# Designing a minibinder for ribosomal protein bL9

The target is large ribosomal subunit protein bL9 from *Thermodesulfovibrio yellowstonii*.

Target sequence: MKVILKEDVHGLGRAGQTINVKDGYARNYLLPRGLALIADEKNLKVLEYQKKKFEEQAKKKRQDAESIAERLSALELTIKAKAGEDQKLFGSITAKDIAELLQKEGFLVDKKQINISEPIKRVGEHEVEVKLLSNLSAKLKINVVAE

Starting binder: SFIDNFPFEFEVEVSEEDRRKFKRKMRRAGRELYRKLRRAKRKGASEEELLKIQDEAFEKSRKEALEEFDLLFEVIEEVLFPFGLLVLLQVLQE

Every structure and binding outcome here comes from a computed prediction, not a measurement.

## The loops and helix 3

Q: Does the variant with P to I at position 7 and Q to F at position 93 outperform the starting binder?

A: No, it is predicted to underperform. Originally, binder P7 rests against target E7 and A15, while binder Q93 touches target L37 and I38, hydrogen-bonding to the latter's backbone. Phenylalanine's side chain cannot make that bond, but the variant cannot be placed reliably, and either mutation could be responsible.

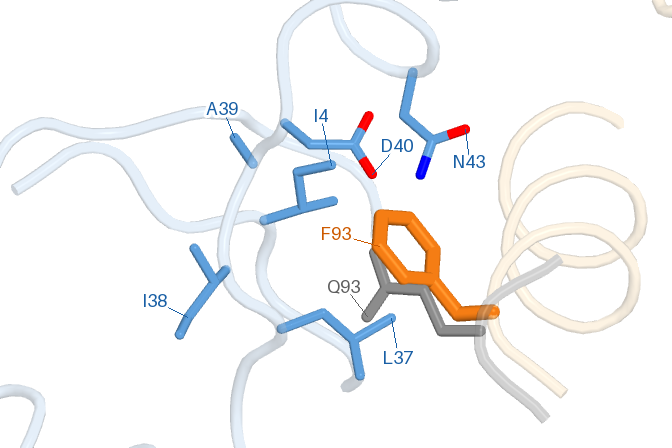
Q to F at position 93 near target L37 and I38, with the old side chain gray, the new one orange and target residues blue. The close-ups each come from a single predicted structure, whose polar contacts are dashed; a bond that most other predictions lack is treated as absent in the text.

Q: Will F to Y at position 81 let the binder engage more strongly?

A: No, about as strongly in the prediction. Both rings lie against target Q50, K51 and F54, suggesting that the added hydroxyl is tolerated but contributes little. The starting binder remains the parent, the design on which the next variant is built.

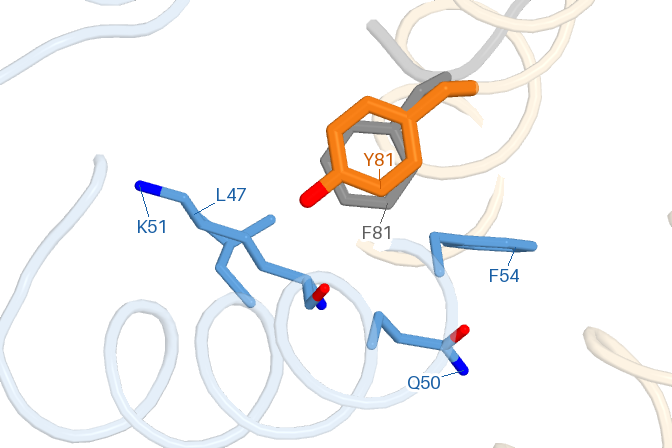
F to Y at position 81, beside target Q50, K51 and F54.

Q: In which direction does F to V at position 69 push binding?

A: Upward, as computed. Neither residue at this loop position makes steady contact with the target. Elsewhere, binder L86 picks up target L5 and binder P7 leaves target A15, which does not clearly explain the gain. This variant becomes the parent.

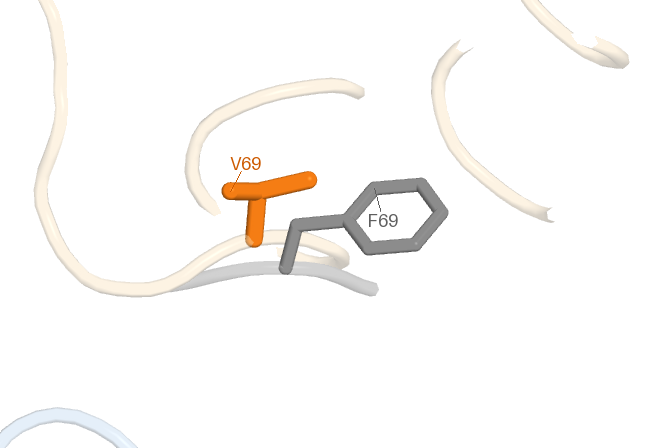
F to V at position 69, with no target residue near enough to draw.

Q: Is binding impaired by L to V at position 85?

A: Yes, predicted binding is impaired. Valine keeps this helix 3 position's contact with target L47 and adds Q50, but other binder residues lose contacts with target I4, V46 and F54. The shorter, beta-branched side chain may seat the helix less well.

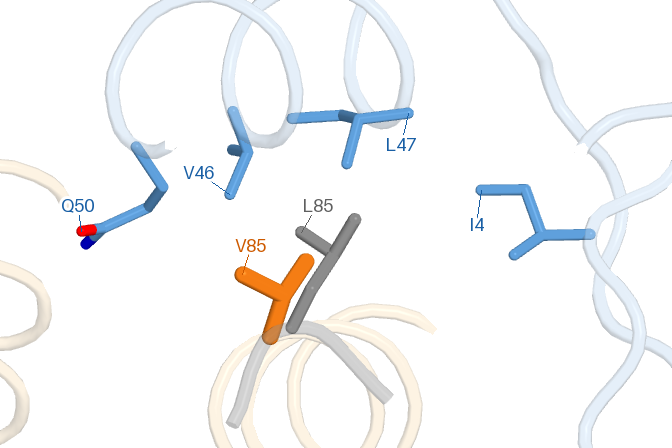
L to V at position 85, among target I4, V46, L47 and Q50.

Q: What do F to M at position 73 and F to Q at position 81 do to binding?

A: They sharply impair modelled binding. In the parent, binder F73 meets target K61 and L133, and binder F81 meets target L47, Q50 and K51. Removing both rings from helix 3 plausibly costs nonpolar packing, though the variant's placement is too uncertain to show new contacts.

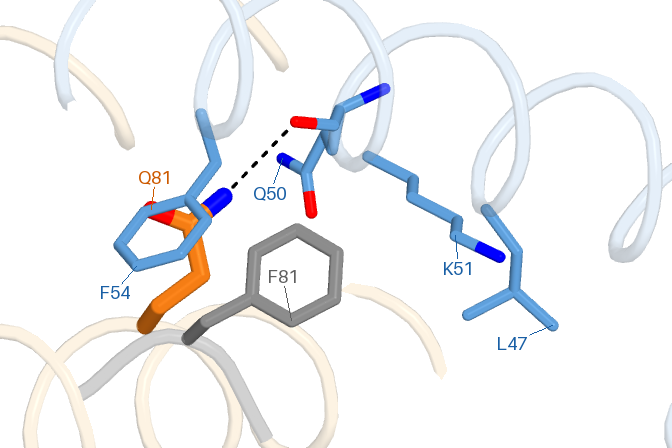
F to Q at position 81, near target L47, Q50, K51 and F54.

## Helix 2 and the target's helix

Q: Is it correct that D to L at position 55 improves on the parent?

A: No, the variant is expected to bind less well. Binder D55 forms a hydrogen bond with target Q50 and a salt bridge with target K53. Leucine can do neither and leans against target Y49 instead, apparently a poor exchange.

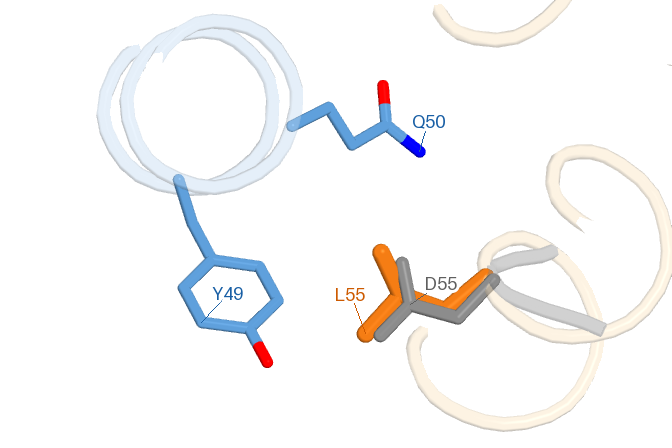
D to L at position 55 near target Y49 and Q50, with the old binder overlaid on the new pose.

Q: Will L to N at position 51, with E to N at position 68, strengthen engagement?

A: No, predicted engagement weakens. Position 51 trades nonpolar contact with target V46 for contact with Y49 and a hydrogen bond to Q50. Position 68 loses its glancing touch with target K112. The binder also shifts, so the loss cannot be pinned on either mutation.

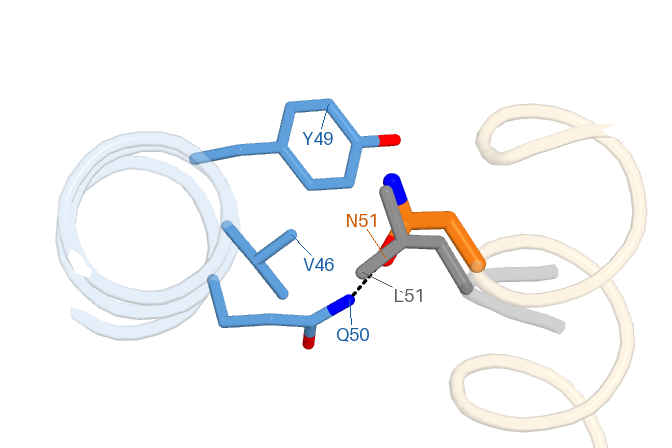
L to N at position 51, beside target V46, Y49 and Q50.

## Along helix 3 and the N-terminal loop

Q: Which way does E to D at position 74 move binding?

A: Strongly upward in the prediction. Binder E74 has no stable partner, whereas aspartate nestles against target L133 and S134 and hydrogen-bonds to S134, including its backbone. The charge is unchanged, so the shorter reach probably positions the carboxylate better. The pose also adjusts, bringing binder E67 to target K112 and binder L72 to target K131. D74 joins V69 in the parent.

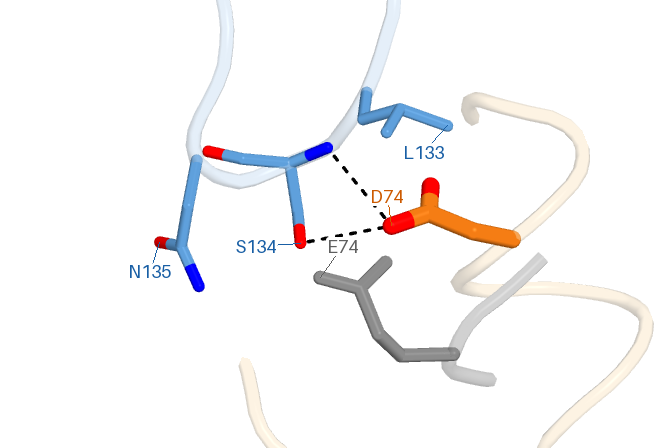
E to D at position 74, next to target L133, S134 and N135.

Q: Is binding impaired by F to Q at position 73 plus D to Q at position 74?

A: Yes, computed binding falls. Binder Q73 only grazes target K61, where phenylalanine lay against both K61 and L133. Binder Q74 keeps the hydrogen bonds to target S134 but is longer and uncharged. Either mutation may matter, and those bonds alone evidently do not secure the parent's advantage.

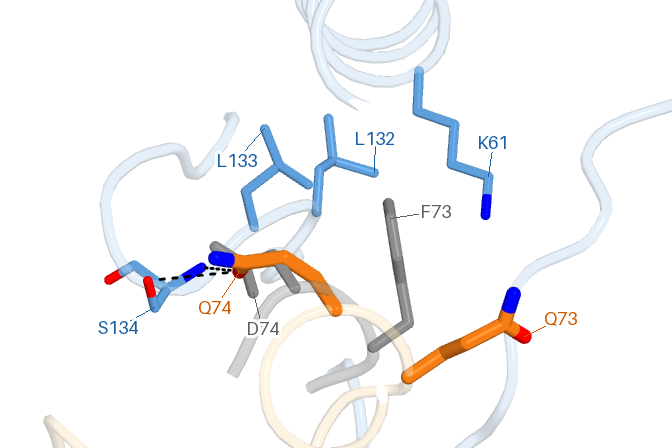
F to Q at position 73 and D to Q at position 74, near target K61, L133 and S134.

Q: What happens to binding with F to Y at position 2 and L to V at position 85?

A: It is predicted to suffer greatly. Position 2 still touches target K6, and position 85 still touches target L47 and Q50. Farther off, binder Q93 loses its hydrogen bond to the backbone of target I38. Valine's earlier result makes it a suspect, but tyrosine's share is unknown.

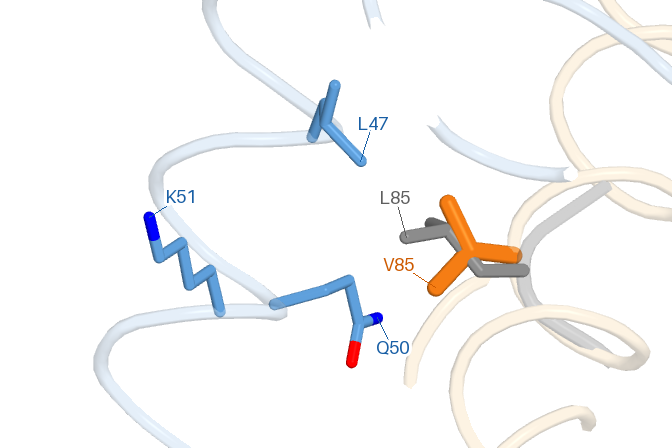
L to V at position 85, facing target L47, Q50 and K51.

Q: Does the variant with F to Y at position 6 outperform the parent?

A: No, modelled performance is on par. Binder F6 has no lasting contact, while tyrosine reaches target A15. Its loop neighbour F8 lets go of that same alanine, so the changes may cancel. The mutation is not kept.

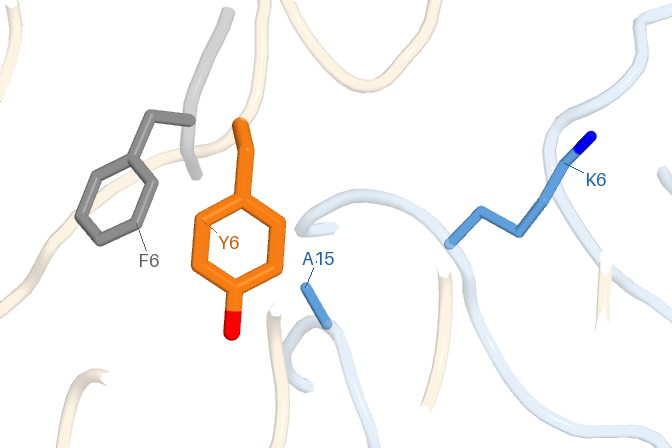
F to Y at position 6, near target K6 and A15.

Q: Will E to A at position 77 give a stronger hold on the target?

A: No, the predicted hold is far weaker. Binder E77 lies against target F54 and forms a salt bridge with target K61. Alanine loses both interactions and the binder shifts, suggesting that glutamate anchors helix 3 through its length and charge.

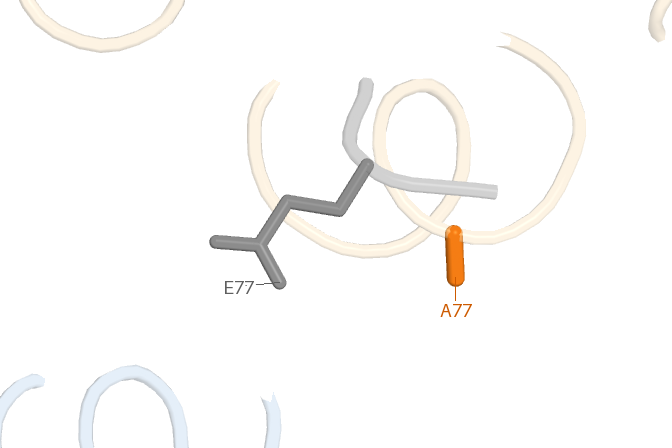
E to A at position 77, with the old binder overlaid on the new pose and no target residue close enough to show.

Q: In which direction do D to N at position 55 and L to Y at position 86 push binding?

A: Steeply downward, as modelled. In the parent, binder D55 pairs with target K53 and binder L86 touches target K6. The variant has no dependable bound arrangement, so lost charge at 55 and crowding at 86 are only possible explanations.

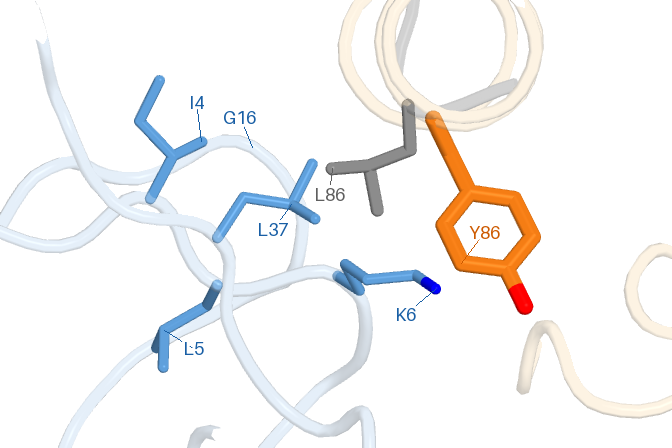
L to Y at position 86, near target I4, K6 and G16.

Q: Does Q to E at position 90 impair binding?

A: Yes, severely, according to the prediction. A hydrogen bond to target K6 becomes a salt bridge, which looks attractive, so the contacts do not explain the drop. Perhaps pulling water away from the carboxylate costs more than the charge pair returns.

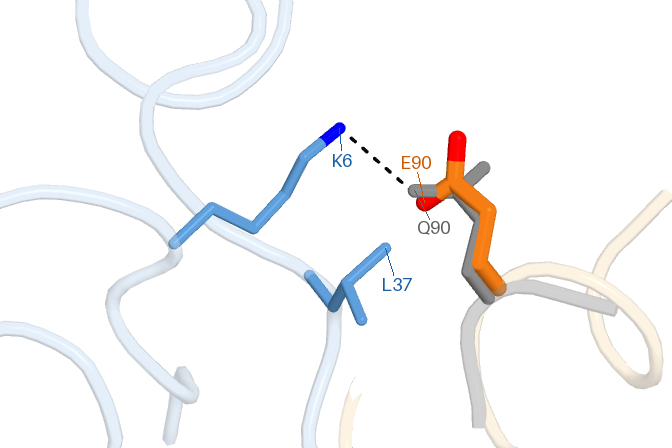
Q to E at position 90, beside target K6 and L37.

## Helices 2 and 3 together

Q: What do E to D at position 68 and F to A at position 81 do to binding?

A: They greatly weaken predicted binding. Position 68 has no steady target contact before or after. Alanine at 81 gives up the ring's contacts with target Q50, K51 and F54, and the pose moves. The missing ring is the likelier cause, although this variant does not isolate it.

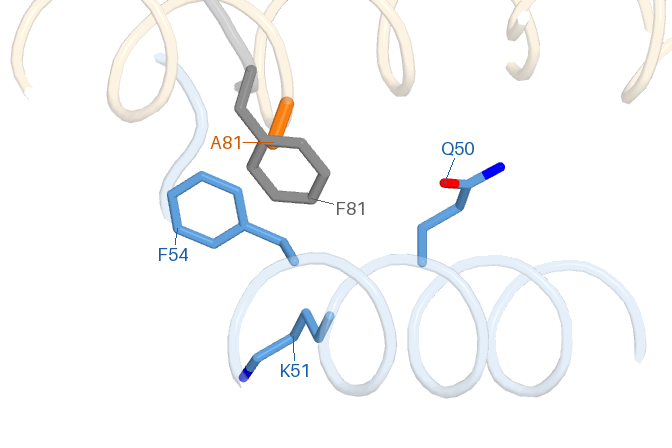
F to A at position 81, opposite target Q50, K51 and F54.

Q: Is it correct that L to I at position 51, with F to D at position 73, outperforms the parent?

A: Yes, it is predicted to bind better. Position 51 moves from target Q50 to Y49, while binder Q54 and D55 gain hydrogen bonds to target Q50. Position 73 exchanges packing against target K61 and L133 for a salt bridge with K61. Repacking and charge pairing could each help, and both mutations are kept.

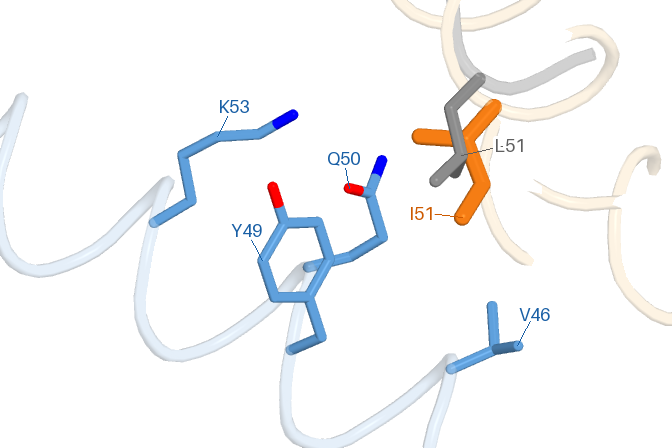
L to I at position 51, among target V46, Y49, Q50 and K53.

## The whole interface

The best design carries L to I at position 51, F to V at position 69, F to D at position 73 and E to D at position 74. Its interface is confidently modelled, and its predicted binding is far better than the starting binder's.

Final binder: SFIDNFPFEFEVEVSEEDRRKFKRKMRRAGRELYRKLRRAKRKGASEEELIKIQDEAFEKSRKEALEEVDLLDDVIEEVLFPFGLLVLLQVLQE

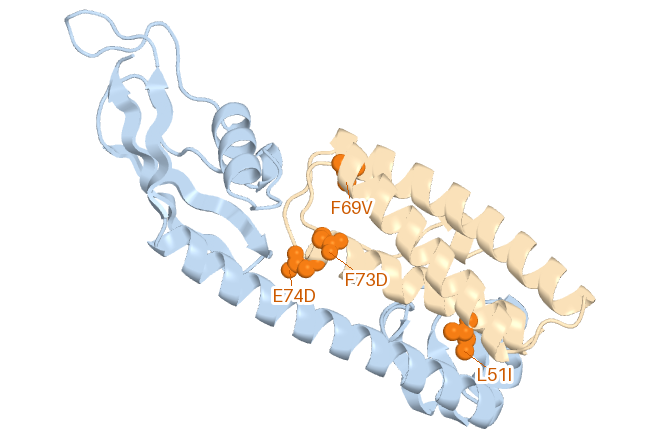
The final complex, with the target pale blue, the binder pale orange and side chains that differ from the start as orange spheres.

The predictions favor well-placed acidic side chains on the binder: a short aspartate at 74 for target S134, glutamate at 77 for target K61, and aspartate at 55 for target K53. Aspartate at 73 and isoleucine at 51 are supported as a pair.

They also favor an aromatic ring at 81 against target Q50, K51 and F54, leucine at 85 against target L47, and neutral glutamine at 90 beside target K6. In the loop, valine is preferred to phenylalanine at 69.

The computed results argue against leucine at 55, alanine at 77, valine at 85 and, from paired mutations only, removing the ring at 81. They also warn against glutamate at 90: a nearby target lysine is not reason enough to add an acid.